The target is the chloroplast ATP synthase epsilon chain.

Target sequence: MKLNLYVLTPKRIIWDCEVKEIILSTNSGQIGVLPNHAPINTAVDMGPLRIRLLNDQWLTAVLWSGFARIVNNEIIILGNDAELGSDIDPEEAQQALEIAEANVSRAEGTKELVEAKVALRRARIRVEAVNWIPPSN

Starting nanobody, numbered sequentially rather than by an antibody scheme: QVQLQESGGGLVQAGGSLRLSCKASGITFSKYPFTWYRQAPGKERELVALIARGGLTLTVDSVKGRFTISRDNVQNTVYLEMNNLKPEDTAVYYCNANNGSLGLDYWGQGTQVTVSS

Here is the predicted structure of the unmutated complex.
């Protein structure tokens, strides 16, 4: 059994592939989608999208919020923006996290602190995406 | 030869309707998802709607409830029904067939839609 996954942004289709399952981040938590799942219409939170391929390998993408629609083993995800985990340099992601942590630590004033916390959340998500260890088969 | 040919564009008053068509040839039509994109003057090209191989559709929020994408696998044609058109919908509309499994991406030449106030 398989699902047809379409991941797109307003500018382009990022993926069109057959998959065994996905794990999607929503505002109510992560949901797993397997074949024959009931229909879903949901907002997508900022976070990882985990994808299990037909060969049982996992891929990760990062969605910067969006919308997902799942019906009849088809999945369409429209992300406001998205990036593949393979396009994220792990060393660069770790460095960005350290910078973001330092910026929160030294932020002065409410506006600077809010901006620093947003940057920290984004940096954490990117590091999580590249460091995730998939389940053992 | 793969060809996507859009038609149905034109000049229409605000509140009006148009139906765009995209006739595909040279591909196995049922194996492709199709998308409509648009590009307004001075702006980047943007997604409008997608229809998957199995018929699931998605439309972007700015046109939700006004635009409907559909496909006819017998006529090898994708449609975009546009209702309650607004001046902001003025753009060149492009049909796209993308088969990510094969890495192939096909585009039409575009059809102009102009919505006057």
């Amino acid at each position: 059994m398989k699902l047809n996954l379409y991941v797109l942004t307003p500018k382009r289709i990022i993926w069109d592939c057959e998959v065994k399952e996905i794990i999607l981040s929503t505002n109510s938590g992560q949901i797993g989608v397997l074949p024959n799942h009931a229909p879903i219409n949901t907002a997508v939170d900022m976070g990882p999208l985990r994808i299990r391929l037909l060969n049982d390998q996992w891929l990760t993408a990062v969605l910067w919020s969006g919308f997902a629609r799942i019906v009849n083993n088809e999945i369409i995800i429209l992300g406001n923006d998205a990036e593949l985990g393979s396009d994220i340099d792990p060393e660069e992601a770790q460095q960005a996290l350290e910078i973001a942590e330092a910026n929160v630590s030294r932020a002065e004033g409410t506006k600077e602190l809010v901006e620093a916390k947003v940057a920290l959340r984004r940096a954490r998500i990117r590091v999580e995406a590249v460091n995730w260890i998939p389940p053992s088969n | 030869q793969v060809q996507l040919q859009e038609s149905g564009g034109g000049l229409v008053q605000a509140g009006g309707s148009l139906r765009l068509s995209c006739k595909a040839s040279g591909i196995t039509f049922s194996k492709y998802p199709f998308t409509w994109y648009r590009q307004a003057p001075g702006k980047e090209r943007e997604l409008v709607a997608l229809i998957a191989r199995g018929g699931l559709t998605l439309t972007v929020d700015s046109v939700k409830g006004r635009f409907t994408i559909s496909r006819d696998n017998v006529q090898n044609t994708v449609y975009l029904e546009m209702n309650n058109l607004k001046p902001e919908d003025t753009a060149v509309y492009y049909c796209n067939a993308n088969n990510g499994s094969l890495g192939l991406d096909y585009w039409g030449q575009g059809t102009q839609v102009t919505v006057s106030s």

Every structure and every effect on binding below is a computed estimate, presumably reasonable, and none was measured.

N98H — predicted call: better. In the starting design, Asn98 in the binder's CDR3 loop rested against target Ile13. Histidine kept that contact and also reached target Asp16. Elsewhere, binder Arg53 gained a backbone hydrogen bond to target Glu74, while binder Leu58 lost contact with target Phe67. The imidazole ring is broader than an amide yet still polar, which probably suited a spot bordered by both an aliphatic side chain and a carboxylate. This mutant became the parent, the design on which further edits were made.

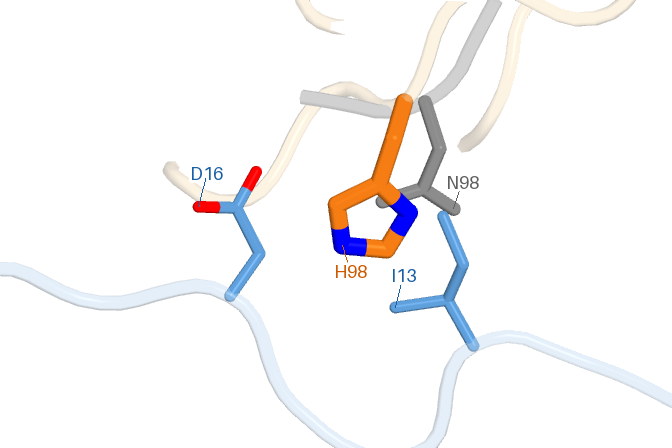
N98H is shown with the old side chain in gray, the new one in orange, and target Ile13 and Asp16 in blue. Dashes in these pictures mark polar contacts in a single prediction; only those that persist from model to model count as bonds in the text.

Carrying S101L, the binder formed a predicted interaction with the target that roughly matched the parent's. Neither serine nor leucine at this CDR3 position held a lasting contact with the target. A hydrophobic side chain generally helps binding when it has a surface to bury itself against, and this one apparently found none. The parent kept Ser101.

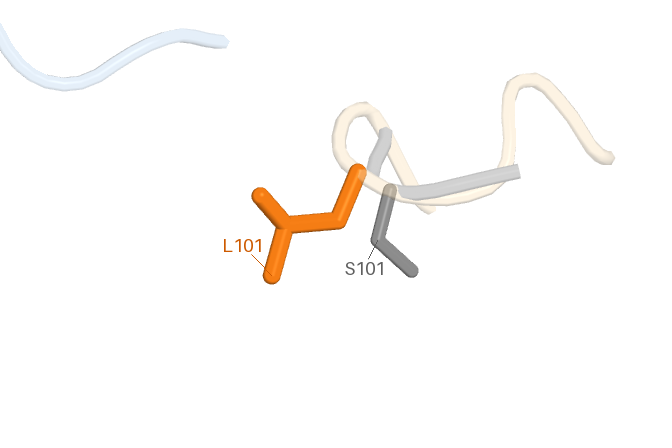
S101L is shown with no target residue near enough to be drawn.

There was reason to expect that G55L made binding to the target weaker. Binder Gly55, in CDR2, only grazed target Glu74, and leucine did no more, although binder Tyr37 picked up a contact with target Lys11. These contacts did not explain the decline. One possibility is that the loop relied on backbone angles that glycine adopts more easily than other residues. The edit was dropped.

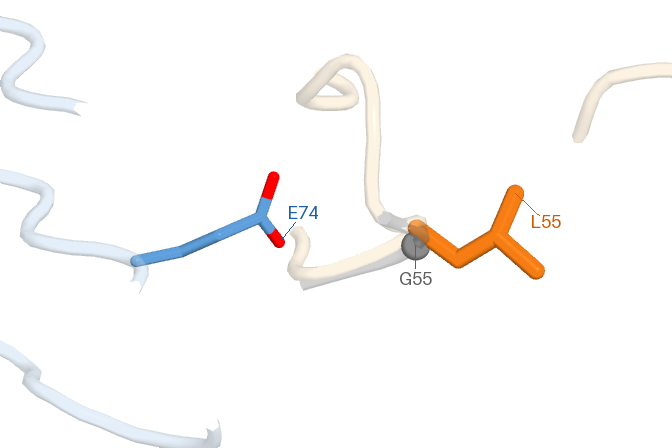
G55L is shown beside target Glu74.

Where L58Y was made, the binder's predicted affinity slipped. In the parent, CDR2 residue Leu58 lay against target Ile76 and Leu78, hydrophobic residues on a strand. Tyrosine kept both and added target Leu8, but binder Leu50 lost its own contact with Leu8. Binder Leu47, in the framework, meanwhile gained contacts with target Lys11 and Arg12, including a hydrogen bond between its backbone and that of Lys11. The bulky ring may have shifted its neighbours into a poorer fit, a reminder that added contacts need not improve an interface. The parent was unchanged.

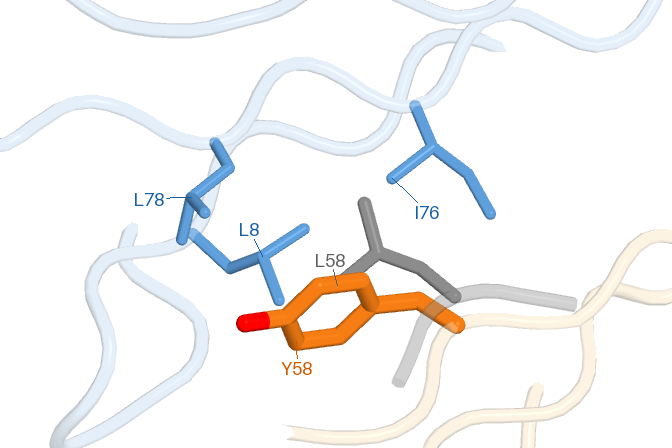
L58Y is shown with target Leu8, Ile76 and Leu78.

Following A52R, the binder was predicted to hold the target far less tightly. Ala52, in CDR2, had set its methyl group against target Tyr6. With arginine there, the complex could not be modelled with confidence, so no new contacts could be read. A long, charged side chain presumably found too little room in a space that had suited alanine. The edit was discarded.

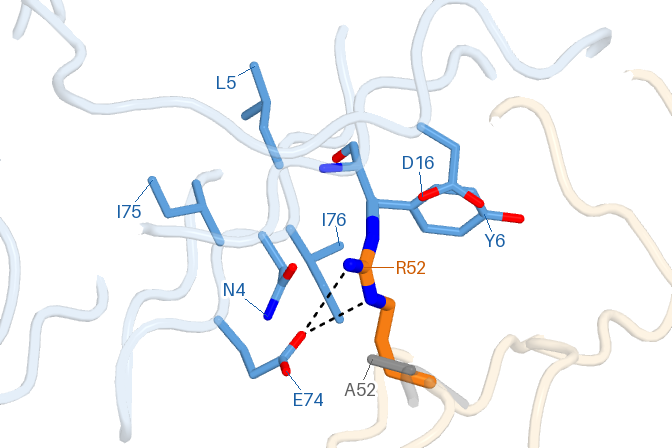
A52R is shown among target residues including Tyr6, Asp16, Glu74 and Ile76.

R53K — predicted call: no real difference. Binder Arg53, in CDR2, made backbone hydrogen bonds to target Tyr6 and Glu74, a further hydrogen bond to Tyr6, and a salt bridge with target Asp16. Lysine retained only the backbone bonds. Since the outcome hardly moved, the salt bridge and the side-chain hydrogen bond seemed to contribute little on balance. Charged groups must give up favorable interactions with water in order to pair, so their net benefit is often small. Arg53 stayed in the parent.

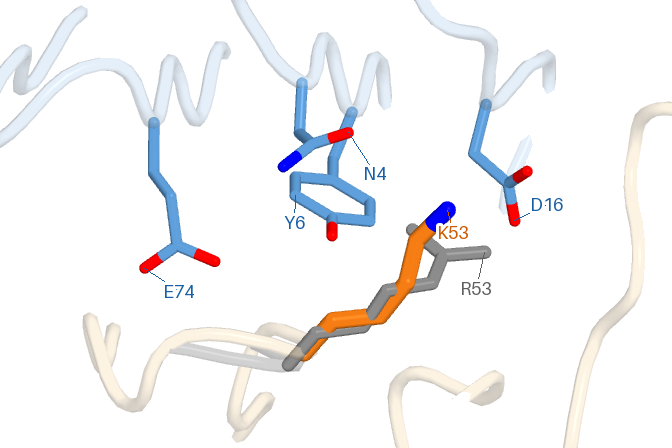
R53K is shown with target Asn4, Tyr6, Asp16 and Glu74.

Carrying P33R, the binder had a far weaker predicted interaction with the target than the parent did. Pro33, in CDR1, had leaned on the ring of target Tyr6, and the arginine mutant gave no reliable bound arrangement. Target Asp16 was nearby as a possible partner for a positive charge, but so was the nonpolar surface of target Tyr6 and Ile13. Placing a guanidinium group there may have cost more than any pairing could repay. The edit was not kept.

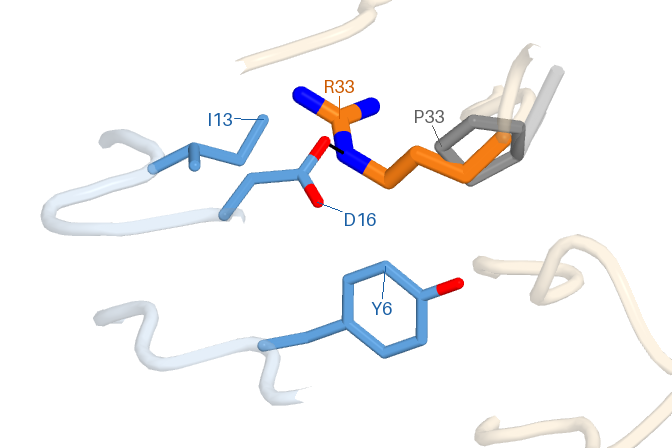
P33R is shown with target Tyr6, Ile13 and Asp16.

There was reason to expect that L58D made binding much weaker. Binder Leu58 had covered target Ile76 and Leu78, whereas with aspartate the binder's placement became uncertain. A carboxylate is strongly hydrated, and aliphatic side chains offer nothing to replace its water. Together with the tyrosine mutant, this suggested that the patch accepted neither a negative charge nor a large ring comfortably. The parent again kept leucine.

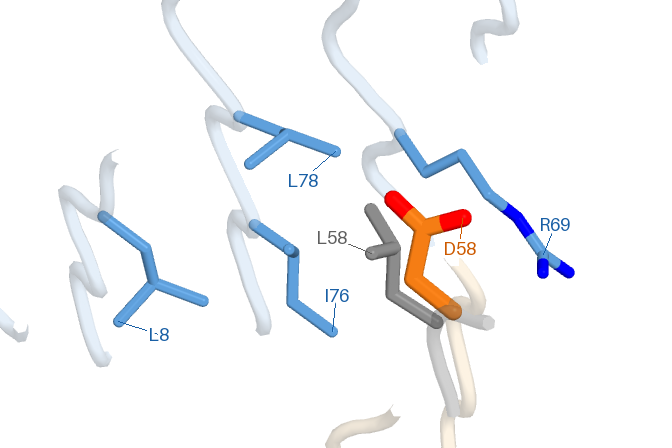
L58D is shown with target Leu8, Arg69, Ile76 and Leu78.

Where L56D was made, computed affinity fell steeply. Binder Leu56, in CDR2, had nestled among target Arg69, Val71, Glu74 and Ile76, and its backbone had hydrogen-bonded to Glu74. No trustworthy complex emerged for the mutant. Although Arg69 could in principle pair with an acid, aspartate removed the hydrophobic cover for Val71 and Ile76 and would have brought a like charge close to Glu74. Either effect could have contributed to the loss. Leu56 was retained.

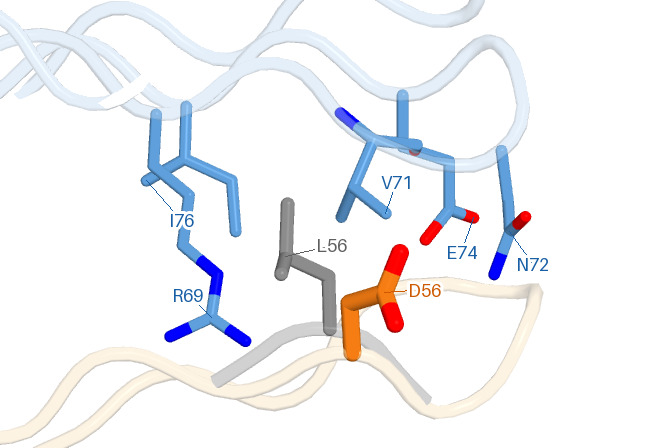
L56D is shown with target Arg69, Val71, Asn72, Glu74 and Ile76.

Following A52M, the binder was expected to bind much less tightly. Whereas alanine had touched only target Tyr6, methionine also reached target Asn4, Glu74 and Ile76. Its neighbours changed too: binder Arg53 lost both its backbone and side-chain hydrogen bonding to Tyr6, and binder Leu50 traded target Ile13 for Tyr6. The larger side chain probably acted as a wedge that unseated CDR2. Because uncharged methionine fared badly, as arginine had, size was the likely common problem. The parent kept Ala52.

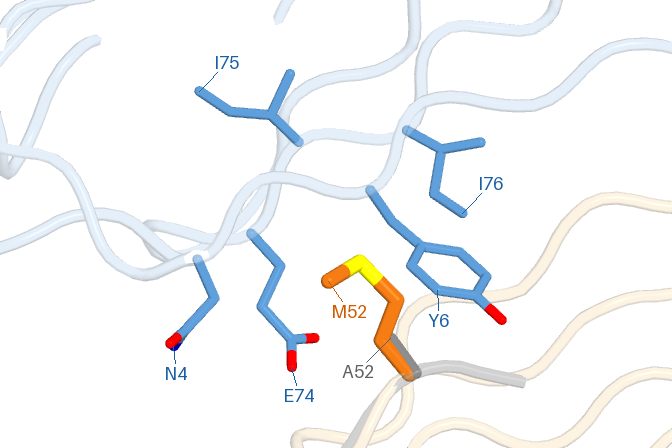
A52M is shown with target Asn4, Tyr6, Glu74, Ile75 and Ile76.

L50Y — predicted call: worse. Binder Leu50, in CDR2, sat on a hydrophobic surface formed by target Leu8, Ile13 and Ile76. Tyrosine preserved these contacts and extended to target Tyr6, and binder Leu58 regained target Phe67. However, the backbone hydrogen bond from binder Arg53 to target Glu74 disappeared. Making room for the rigid ring may have pulled the loop out of its preferred alignment. The edit was left behind.

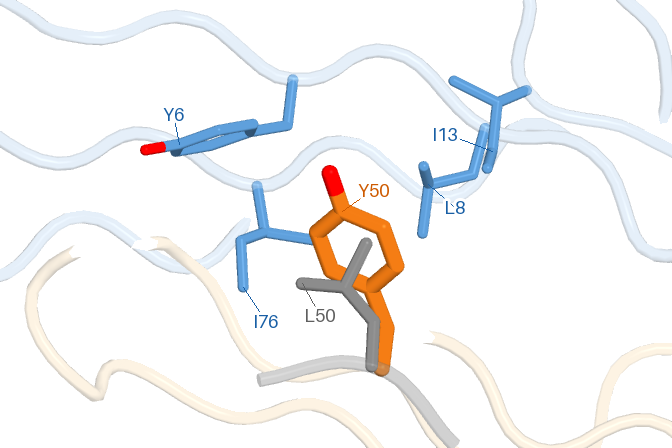
L50Y is shown with target Tyr6, Leu8, Ile13 and Ile76.

Carrying G54S, the binder was modelled as interacting far more weakly than the parent. Gly54, in CDR2, had hydrogen-bonded to target Glu74 through its backbone, and the serine mutant could not be placed on the target with confidence. Serine has the same backbone groups, so the old contact alone did not account for the result. The turn may have required a conformation peculiar to glycine, or left no space for even a small side chain. Gly54 remained.

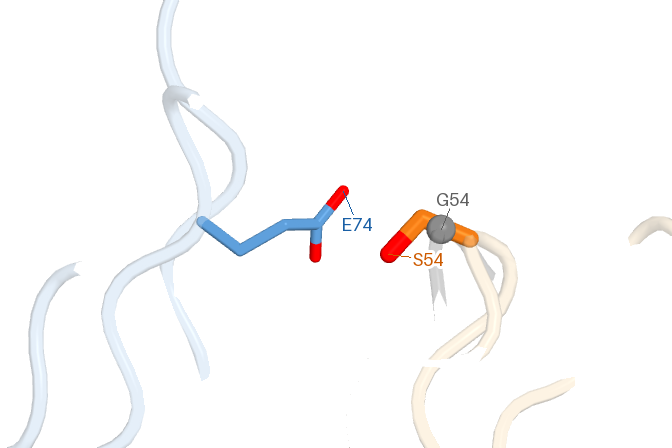
G54S is shown beside target Glu74.

There was reason to expect that G55K weakened binding. Like the glycine it replaced, lysine merely brushed target Glu74, and it formed no salt bridge despite the opposite charges. The contacts again offered no explanation. With both a hydrophobic and a charged replacement doing worse, a conformational preference for glycine at binder position 55 became the simpler inference. The parent stayed as it was.

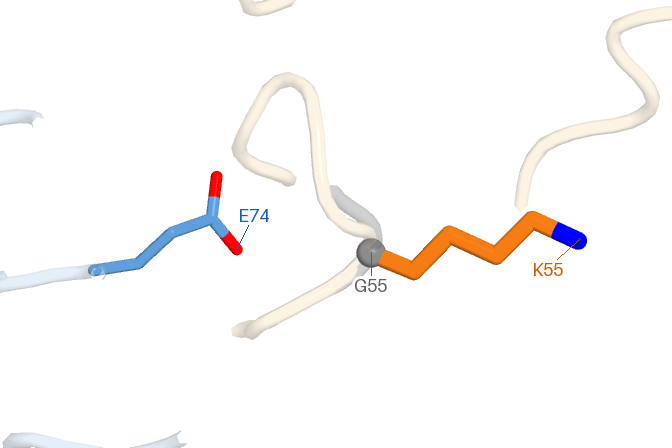
G55K is shown next to target Glu74.

Where R53N was made, predicted affinity declined. Asparagine still hydrogen-bonded to target Tyr6, but the backbone bonds to target Tyr6 and Glu74 were gone, as was the salt bridge with target Asp16. The lysine mutant gave a useful comparison, because it had also lost the salt bridge yet kept the backbone bonds and matched the parent. The backbone bonds therefore looked like the more important contribution of binder position 53. Arginine was retained.

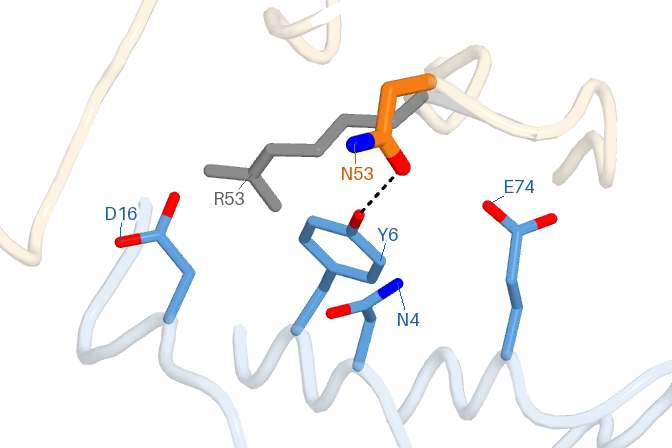
R53N is shown with target Asn4, Tyr6, Asp16 and Glu74.

Following L50W, the binder was predicted to bind far less tightly. Leucine's fit against target Leu8, Ile13 and Ile76 gave way to a complex too uncertain to interpret. Tyrosine had been harmful at this position and the larger tryptophan was more so, which pointed to a limit on space. Hydrophobic character was apparently not enough without the matching shape. The parent kept Leu50.

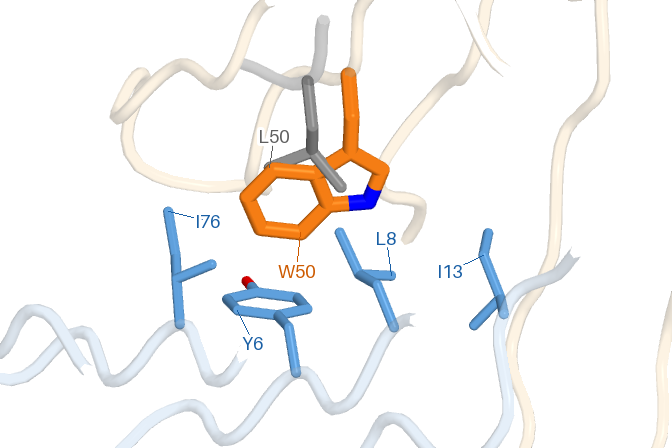
L50W is shown with target Tyr6, Leu8, Ile13 and Ile76.

L58A — predicted call: better. Alanine stayed in contact with target Ile76 but no longer reached target Leu78, while binder Leu47 gained a contact with target Arg12. The direct contacts alone did not explain an improvement. A smaller side chain may have let the surrounding surfaces settle together more comfortably, without the charge that aspartate had brought. That reading also fitted the setback with bulky tyrosine. This mutant, carrying N98H/L58A, became the parent.

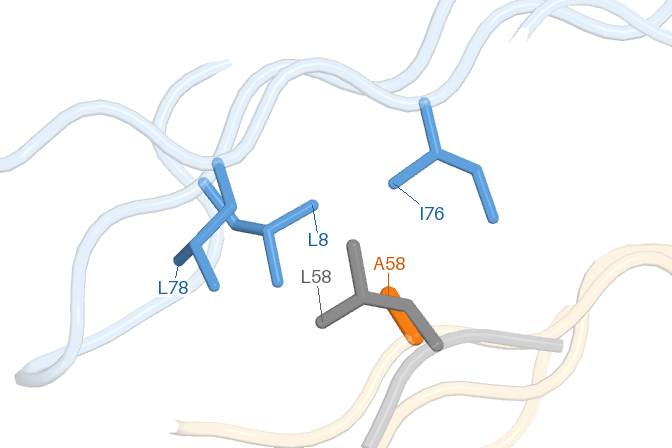
L58A is shown with target Leu8, Ile76 and Leu78.

Carrying P33M, the binder formed a predicted interaction far stronger than the parent's. Proline had touched only target Tyr6, whereas methionine stretched across target Tyr6, Leu8, Ile13 and Asp16. Binder Ala58 also came into contact with target Leu78. In exchange, binder Tyr37 and Leu47 both lost touch with target Arg12, and Tyr37 lost a hydrogen bond to the backbone of target Ile13. A flexible, uncharged side chain probably filled space over the target's strands that proline had left open. Arginine had offered length as well, so methionine's nonpolar character likely made the difference. The edit was kept.

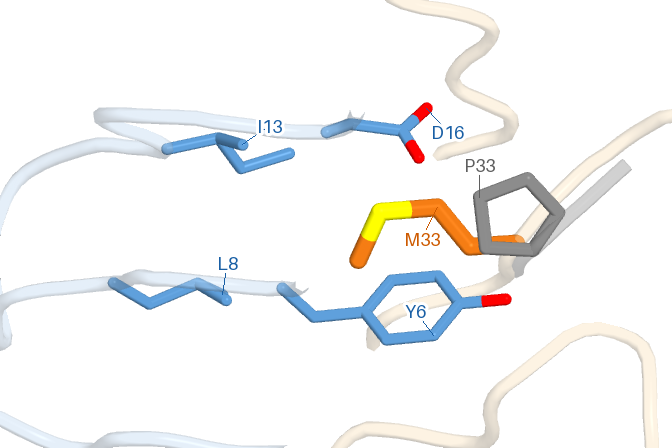
P33M is shown with target Tyr6, Leu8, Ile13 and Asp16.

The best design overall was P33M/L58A/N98H. It was predicted to bind far better than the starting nanobody, and its interface was modelled with confidence.

Final sequence: QVQLQESGGGLVQAGGSLRLSCKASGITFSKYMFTWYRQAPGKERELVALIARGGLTATVDSVKGRFTISRDNVQNTVYLEMNNLKPEDTAVYYCNAHNGSLGLDYWGQGTQVTVSS

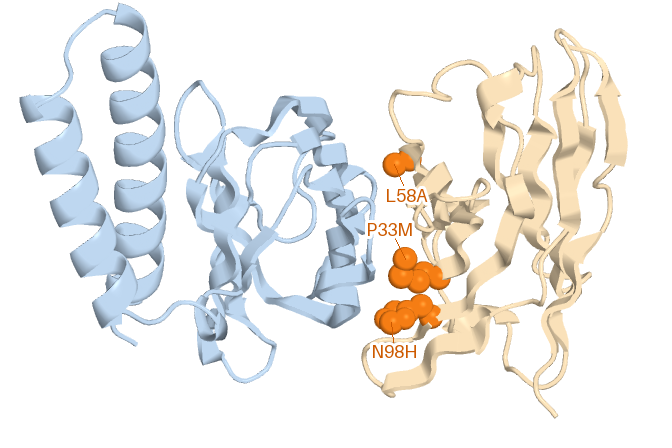
The whole final complex is shown with the target in pale blue, the binder in pale orange, and the side chains that differ from the start as orange spheres.

The predictions favored a binder that covered the target's strand residues Tyr6, Leu8, Ile13, Val71, Ile76 and Leu78 with nonpolar side chains of closely matched size. On the binder, that meant a long, flexible methionine at 33, leucines at 50 and 56, and small alanines at 52 and 58. Histidine at binder position 98 suited the mixed surface of target Ile13 and Asp16. In the framework, binder Leu47 lay against target Leu8 and Pro10, and binder Glu44 paired with target Lys11, although neither position was tested by an edit.

They also favored an undisturbed CDR2 backbone, which in the final model hydrogen-bonded to target Tyr6, Arg69 and Glu74. Glycine was preferred at binder positions 54 and 55, and either arginine or lysine served at 53, where asparagine fell short. The changes to avoid in the binder were aromatic rings at 50 or 58, long side chains at 52, aspartate at 56 or 58, and arginine at 33. Added bulk was predicted to help where it appeared to fill open space, and to hurt where it cost CDR2 its backbone hydrogen bonds.